# Mutating a nanobody against a YCII-related domain protein

The target is a YCII-related domain-containing protein from Mucorineae fungi. Its site combines a helical stretch with a loop and neighbouring strands. The binder is a 118-residue nanobody, numbered sequentially along its chain rather than by an antibody scheme.

Target sequence: MLNKLISCSGFRQVTRRCFTTNGLVLDKKQFVVVVKDYEDSECLQRRLEIREKHLSKAHDAKDNGTLLAGGAILDDHASGKMKGSVLLVSAGSPEEVETMIKSDPYYKAKVWESWRIHPIKLAIGF

Starting nanobody: EVQLVESGGGLVQPGGSLRLSCTASGMISNILFMGWYRQAPGNQRELAATIISDGEKIYADSVKGRFTISRDKNTVYLQMNSLKPEDTAVYYCHLLIRSSRGLETDYWGQGTQVTVSS

Predicted structure:
């Protein structure tokens, strides 16, 4: 244990579960987020106008492990009209998830109106 | 592989008209969106007009009443009337397809220049 901790002594990272020199904070949890879009007739237009920025941020989040999967919630598969979003995320707390949602281009552009965050434990992964 | 071939751009005086066309070829199924985005110098690419899978047409506010989008199978058209200098941009054909596995893929054309100047 000491040899796994000595490289961390006297530094702030020593207090954060420092078990290896390449160690990550390993108390991340998984959540599913169900997001509802605003219901006004112009919301879909706002969504399409900001979509490229949203996808860019989503891809960055996927690359760094914060977003596990994401997609649109549809009214039905025949029309394919987007009505919301579903996200599988890795974060330390529901509060971190809420911060992530409020920083998203869809929240800032008034596409995302409300959401529910559920803690989950994935049994079968990606 | 999907390919998008755009045509119809050019130079036009304010108040004039242009018609853009874009034909998609390749293995195309389950089109979700097909339409046009545009990018003026120094700006981010923005929606101009698109048709979604149920046939609904969506326009940016800046082009409503002046632009008309239409689609015939794998070809989308943008009729641009009452053109203004602020419509000057590269116009990109955009196609969103959903695969049989439910994944979405965006395809973009090479762009066609529209210039509106006196």
């Amino acid at each position: 244990m000491l040899n796994k901790l000595i490289s961390c002594s006297g530094f702030r990272q020593v207090t954060r579960r420092c078990f290896t020199t390449n160690g990550l904070v390993l108390d991340k949890k998984q959540f599913v987020v169900v997001v509802k879009d605003y219901e006004d007739s112009e919301c879909l237009q706002r969504r399409l106008e900001i979509r490229e920025k949203h996808l860019s941020k989503a891809h960055d989040a996927k690359d760094n492990g914060t977003l596990l999967a994401g997609g649109a919630i549809l009214d039905d598969h025949a029309s394919g009209k987007m009505k919301g979003s579903v996200l599988l995320v890795s974060a330390g707390s529901p509060e971190e998830v809420e911060t992530m949602i409020k920083s998203d281009p869809y929240y800032k552009a008034k596409v995302w109106e409300s959401w529910r965050i559920h803690p989950i434990k994935l049994a079968i992964g990606f | 592989e999907v390919q998008l071939v755009e045509s119809g751009g050019g130079l036009v005086q304010p108040g004039g008209s242009l018609r853009l066309s874009c034909t998609a070829s390749g293995m195309i199924s389950n089109i979700l969106f097909m339409g046009w985005y545009r990018q003026a110098p120094g700006n981010q690419r923005e929606l101009a007009a698109t048709i979604i899978s149920d046939g609904e047409k969506i326009y940016a506010d800046s082009v409503k009443g002046r632009f008309t989008i239409s689609r015939d199978k794998n070809t989308v058209y943008l009729q641009m009337n009452s053109l203004k200098p602020e419509d000057t941009a590269v116009y990109y054909c955009h196609l969103l397809i959903r695969s049989s596995r439910g994944l979405e893929t965006d395809y973009w054309g090479q762009g066609t220049q529209v210039t509106v100047s006196s």

The target's helical stretch runs from L44 to L55, its loop spans H77 to M82, and A72 and L74 lie in strands. All structures and outcomes here are computed predictions, so real binding may differ.

Each candidate is built on the incumbent, the best design so far, and compared with it. The starting nanobody is the first incumbent.

## Y59L

The Y59L variant is predicted to bind the target about as well as the incumbent. In the binder's CDR2, tyrosine and leucine both hydrogen-bond to target Q45 through their backbone. A backbone bond needs no particular side chain, which probably explains the tolerance. The incumbent stays.

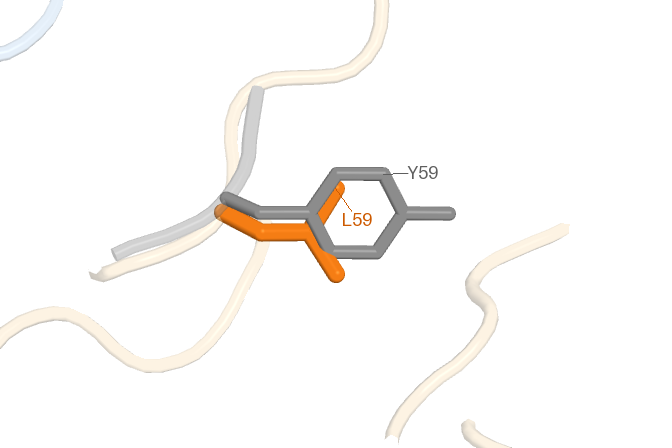
Y59L, with no target residue near enough to draw; close-ups show old side chains in gray, new ones in orange and target residues in blue. Here and below, any dashes link polar atoms that lie close in one sampled model; the text goes by what most predictions agree on, which may be fewer bonds.

## I58Q

If the binder takes on I58Q, its engagement with the target will likely be severely impaired. Binder I58, in CDR2, rests against target L44, Q45 and L48, whereas the glutamine variant cannot be placed reliably. A polar amide seems a poor replacement for a hydrocarbon between two leucines. I58 is kept.

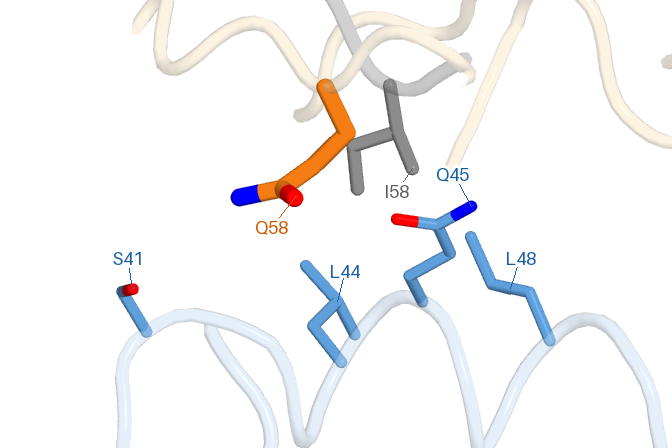
I58Q beside target S41, L44, Q45 and L48.

## S53I

With S53I, binding would probably be essentially unchanged. The binder's CDR2 serine hydrogen-bonds to the backbone of target S79. Isoleucine has no hydroxyl and leans against S79 instead, so packing may make up for the lost bond. The incumbent stands.

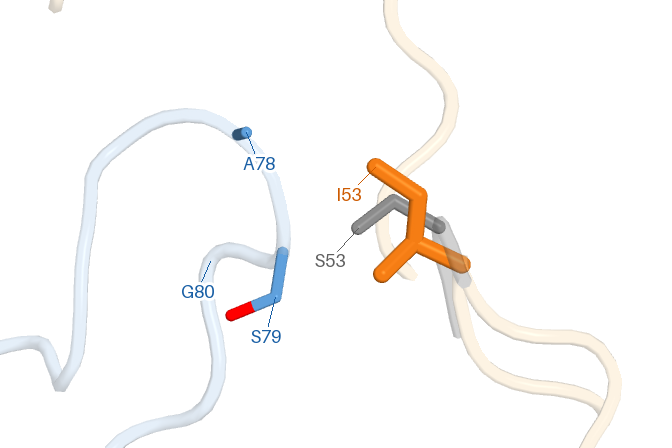
S53I beside target A78, S79 and G80.

## I58E

Against the target, the I58E variant is predicted to perform far worse than the incumbent. Isoleucine's packing on target L44, Q45 and L48 again gives way to an uncertain pose. Shielding a carboxylate from water is costly, and together with I58Q this suggests that the patch needs a nonpolar partner. The mutation is dropped.

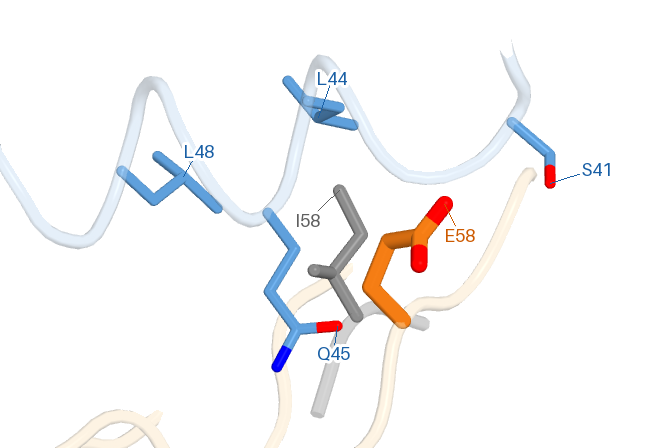
I58E beside target S41, L44, Q45 and L48.

## T50L, Y59H and D106Q

T50L, Y59H and D106Q yield a binder expected to grip the target far less firmly. In the incumbent, CDR2's T50 grazes target L48, Y59 bonds through its backbone to target Q45, and CDR3's D106 forms a salt bridge with target R51.

The candidate has no dependable pose and is discarded. Neutralizing D106 or crowding position 50 could be responsible, but the mutations cannot be judged separately.

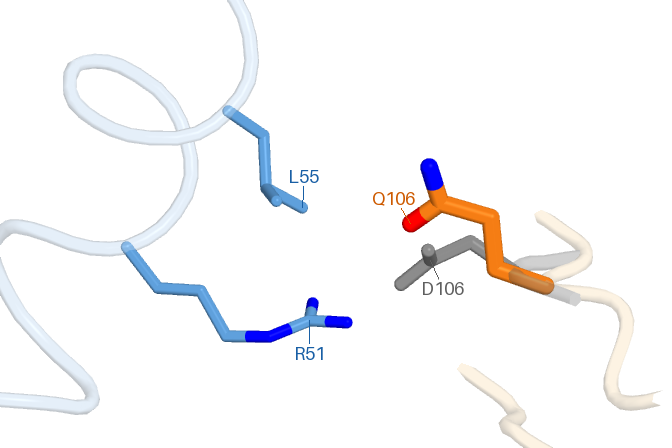
D106Q near target R51 and L55, with the variant laid onto the earlier design's pose.

## L32Y and F33L

The variant with L32Y and F33L, both in CDR1, is predicted to bind more avidly than the incumbent. Binder L32 has no stable contact, while tyrosine reaches target G80 and M82. At position 33, leucine retains phenylalanine's packing on target L48 but gives up M82. Binder D54 also gains a salt bridge with target K81, and binder R98 a hydrogen bond to the target's G80 backbone.

Glycine leaves the main chain exposed, which may suit a flat ring. Neither mutation is tested alone, and both enter the new incumbent.

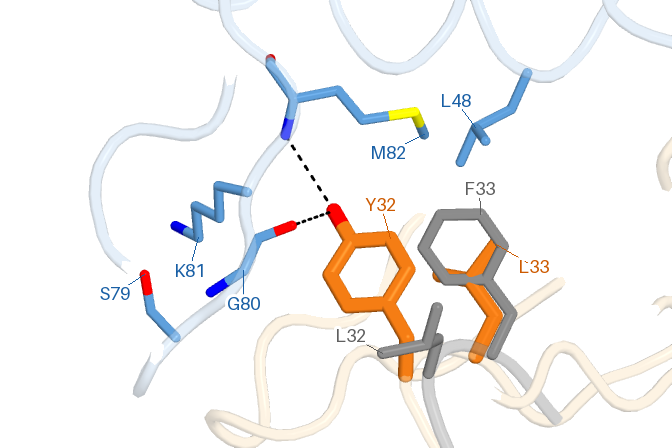
L32Y and F33L beside target L48, S79, G80, K81 and M82.

## Y32K and L96E

If the binder takes on Y32K and L96E, its engagement will likely be greatly weakened. Binder Y32 lies on target G80 and M82, and L96 in CDR3 lies against target R51. With both replaced by charged residues, no reliable pose emerges.

Glutamate beside arginine might look attractive, but an arginine's hydrocarbon stem also offers a packing surface. Lost packing at either position could explain the result, and the incumbent stays.

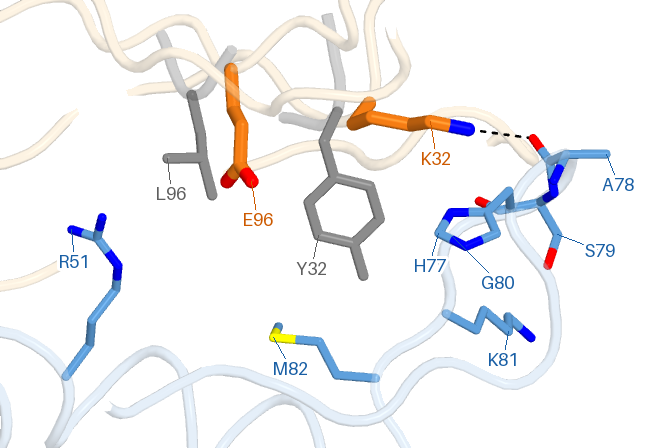
Y32K and L96E beside target R51 and the loop from H77 to M82.

## N30Q

N30Q would probably improve binding. The binder's CDR1 asparagine makes no lasting contact, whereas glutamine, one methylene longer, hydrogen-bonds to the backbone of target H77. The extra reach plausibly helps, although binder Y32 loses target M82 and the recently gained D54 and R98 contacts disappear. N30Q is carried forward.

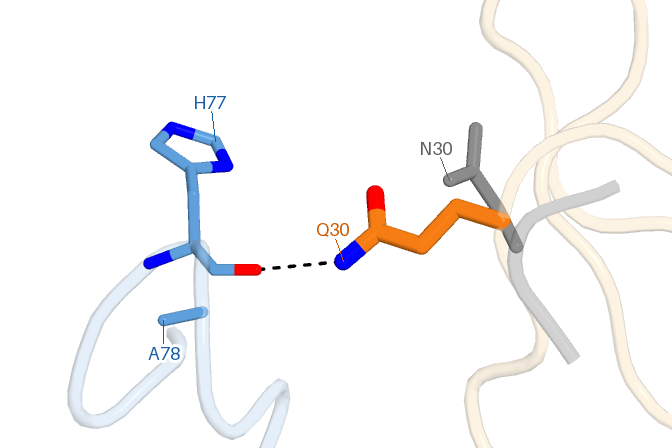
N30Q beside target H77 and A78.

## S53R, I58Y and L96V

The variant combining S53R, I58Y and L96V is predicted to perform far worse than the incumbent. Binder R53 bonds to the backbone of target H77 and A78 in place of S79. Y58 covers the same target residues as isoleucine, while the shorter V96 hardly reaches target R51.

Binder Y32 and L47 gain packing on target M82 and L48 respectively, but binder L33 and Y37 lose their hold on L48, and Q30 loses its hydrogen bond. The interface may have shifted unfavourably, with no single mutation clearly at fault. None is kept.

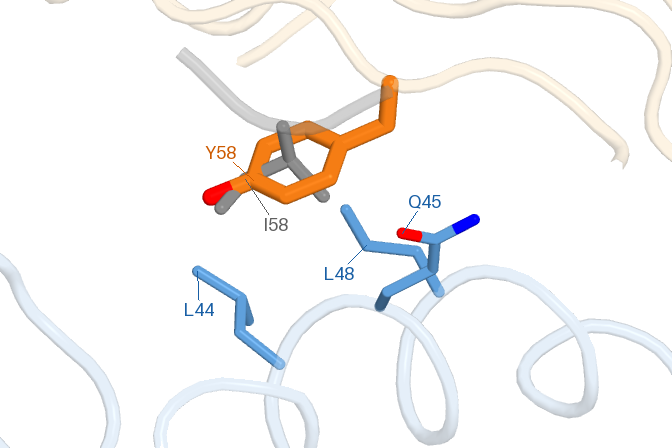
I58Y beside target L44, Q45 and L48.

## Y32F, L33I and S53R

Y32F, L33I and S53R yield a binder expected to grip less firmly than the incumbent. F32 still sits on target G80, but I33 only brushes target L48 and M82, where leucine packed against L48. R53 moves its hydrogen bond from the target's S79 backbone to that of A78, and binder Q30 loses target H77.

Isoleucine branches closer to the backbone than leucine and may fit less well, though the other mutations could contribute. The incumbent remains.

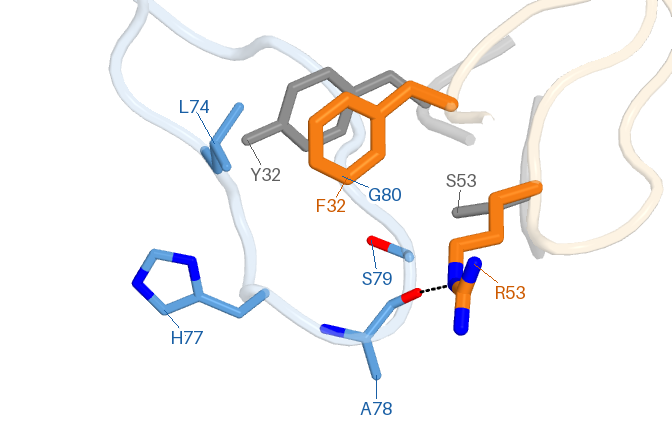
S53R and Y32F beside target L74, H77, A78, S79 and G80.

## E56R

The E56R variant is predicted to bind less avidly than the incumbent. Binder E56, in CDR2, forms a salt bridge with target K81, whereas arginine merely skims target L44. Binder Q30 and S53 also lose their hydrogen bonds, while Y32 and R98 regain contacts with the target loop. Reversing the charge beside a lysine is the likely cost, and E56 is retained.

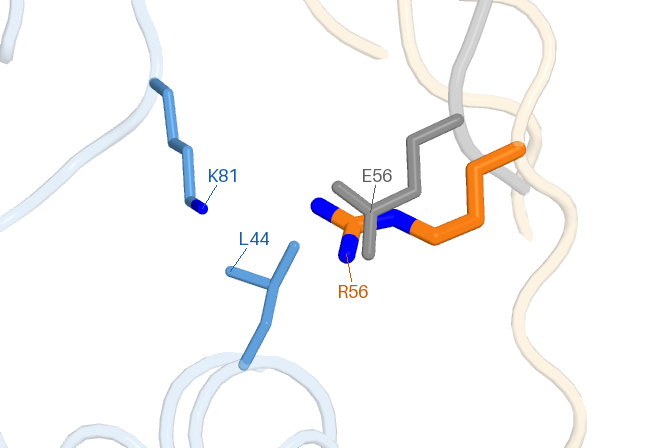
E56R beside target L44 and K81.

## L33E, I52T and L96F

If the binder takes on L33E, I52T and L96F, its engagement will likely be badly impaired. E33 only grazes target L48 and M82, and T52 in CDR2 loosens isoleucine's packing on target L44 and K81. F96 leaves target R51 for L74 and M82.

Binder Y32 gains contacts with target H77 and S79, but the hydrogen bonds from binder Q30 and Y37 vanish, as does the salt bridge from binder E104 to target R51. Making two packing residues polar may outweigh the gains. The candidate is dropped.

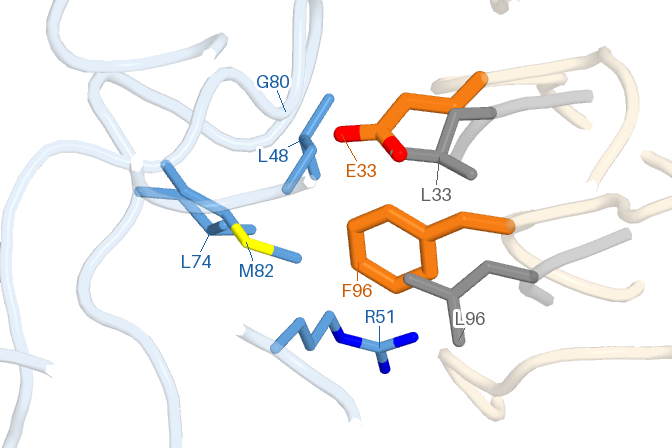
L96F and L33E beside target L48, R51, L74, G80 and M82.

## H94Y and E104V

With H94Y and E104V, both in CDR3, binding would probably be heavily compromised. In the incumbent, H94 lightly touches target R51 and E104 pairs with its charge. The candidate's pose is too uncertain to show whether the bulkier tyrosine or the short, uncharged valine is the problem. The incumbent stands.

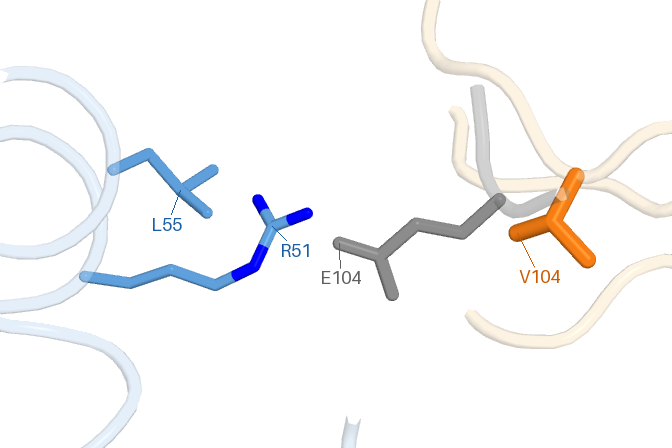
E104V near target R51 and L55, with the variant laid onto the earlier design's pose.

## Q30S and K57T

The variant with Q30S and K57T is predicted to perform worse than the incumbent. Serine lacks glutamine's bond to the target H77 backbone, probably because it is too short. Binder position 57, in CDR2, makes no stable contact as either residue.

Binder Y32, D54 and R98 recover contacts with the target loop, but I52 loses target L44, S53 loses S79, and I58 loses L48. The result fits a need for reach at position 30 without isolating it. Neither mutation is kept.

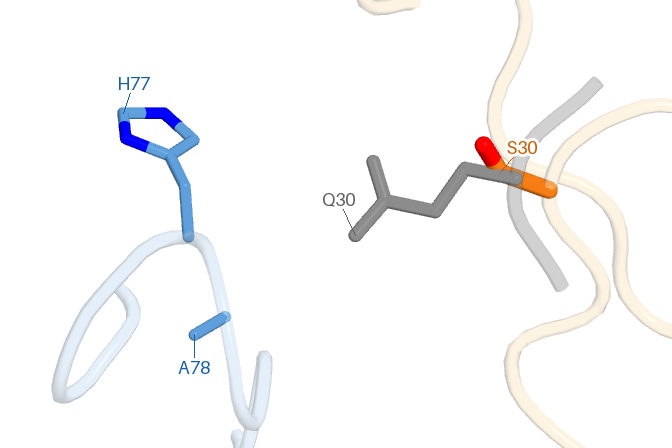
Q30S beside target H77 and A78.

## E104M

E104M yields a binder expected to grip the target more firmly. The glutamate's salt bridge with target R51 gives way to methionine packing on target A72 and M82. Elsewhere, binder I58 loses target L48, and binder K64 loses its hydrogen bond to target Q45.

A long, flexible, nonpolar side chain appears to be worth more here than the charge pair, perhaps because binder D106 still pairs with R51. The valine tried earlier has less reach, although it came with H94Y. E104M joins the incumbent.

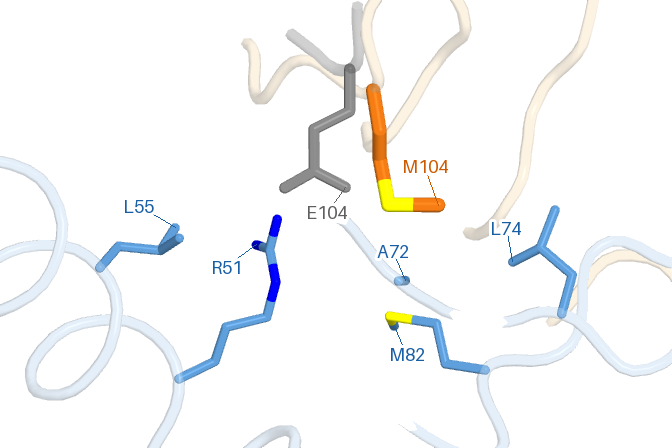
E104M beside target R51, L55, A72, L74 and M82.

## Y59R

The Y59R variant is expected to bind about as well as the incumbent. Arginine preserves the binder's backbone hydrogen bond to target Q45, just as leucine did, which suggests that this side chain matters little. Y59 stays.

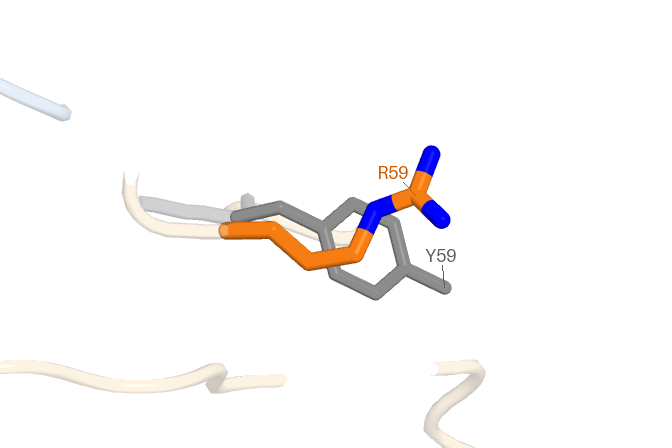
Y59R, with no target residue near enough to draw.

## Q30F, T50S and S53K

If the binder takes on Q30F, T50S and S53K, its engagement will likely be enhanced. F30 exchanges the hydrogen bond to target H77 for packing on target A78 and G80. S50, like threonine, only brushes target L48. Binder K53 gives up serine's hydrogen bond and lightly touches target A78 and S79, while binder I58 regains target L48.

A ring lying against small loop residues is a plausible source of the gain, but the credit belongs to the set. All three are carried forward.

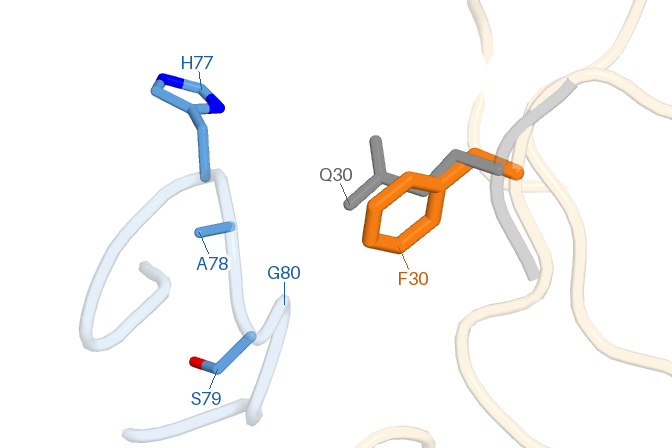
Q30F beside target H77, A78, S79 and G80.

## L33E

With L33E alone, binding would probably be severely compromised. Binder L33 packs against target L48, and the glutamate variant has no trustworthy pose. A charge seems ill suited to this nonpolar contact, which may also help explain the earlier combination containing L33E. L33 stays.

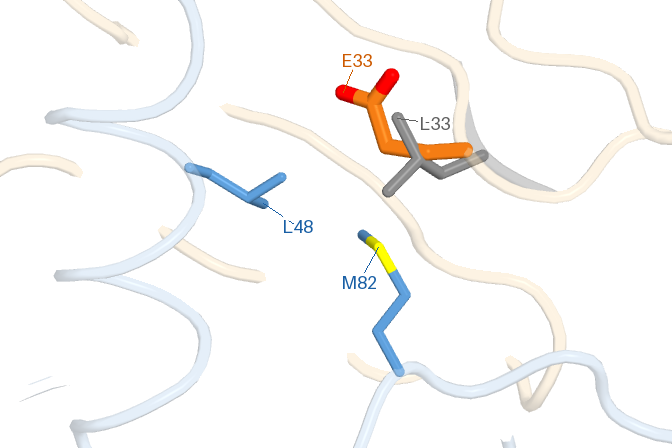
L33E near target L48 and M82, with the variant laid onto the earlier design's pose.

## The resulting design

The best design carries N30F, L32Y, F33L, T50S, S53K and E104M. Its interface is modelled with confidence, and it is predicted to bind far better than the starting nanobody.

Final nanobody: EVQLVESGGGLVQPGGSLRLSCTASGMISFIYLMGWYRQAPGNQRELAASIIKDGEKIYADSVKGRFTISRDKNTVYLQMNSLKPEDTAVYYCHLLIRSSRGLMTDYWGQGTQVTVSS

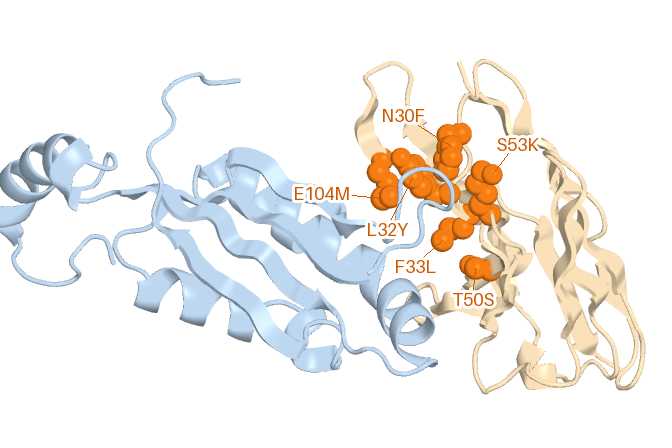
The final complex, with the target in pale blue, the binder in pale orange and side chains that differ from the start as orange spheres.

## What the target wants from a binder

The predictions favor nonpolar side chains against the target helix, with binder L33 on L48 and binder I58 on L44, Q45 and L48. Along the target's loop and strands, they favor reach and packing: aromatic rings at binder positions 30 and 32 near G80, and methionine at 104 against A72 and M82. Binder L96 and I52 add packing, although they were only mutated in combinations.

Polar contacts surround this packing. An acid is favored at binder position 56, opposite target K81, and binder D106 retains its salt bridge with target R51. In the untested framework, binder Y37, R45, L47, D61 and W108 hold the target helix. Binder position 59 contributes through its backbone and accepts varied side chains, while position 53 can do without its hydrogen bond.

The clearest things to avoid, according to the predictions, are glutamate at binder position 33, glutamine or glutamate at 58, and a positive charge at 56.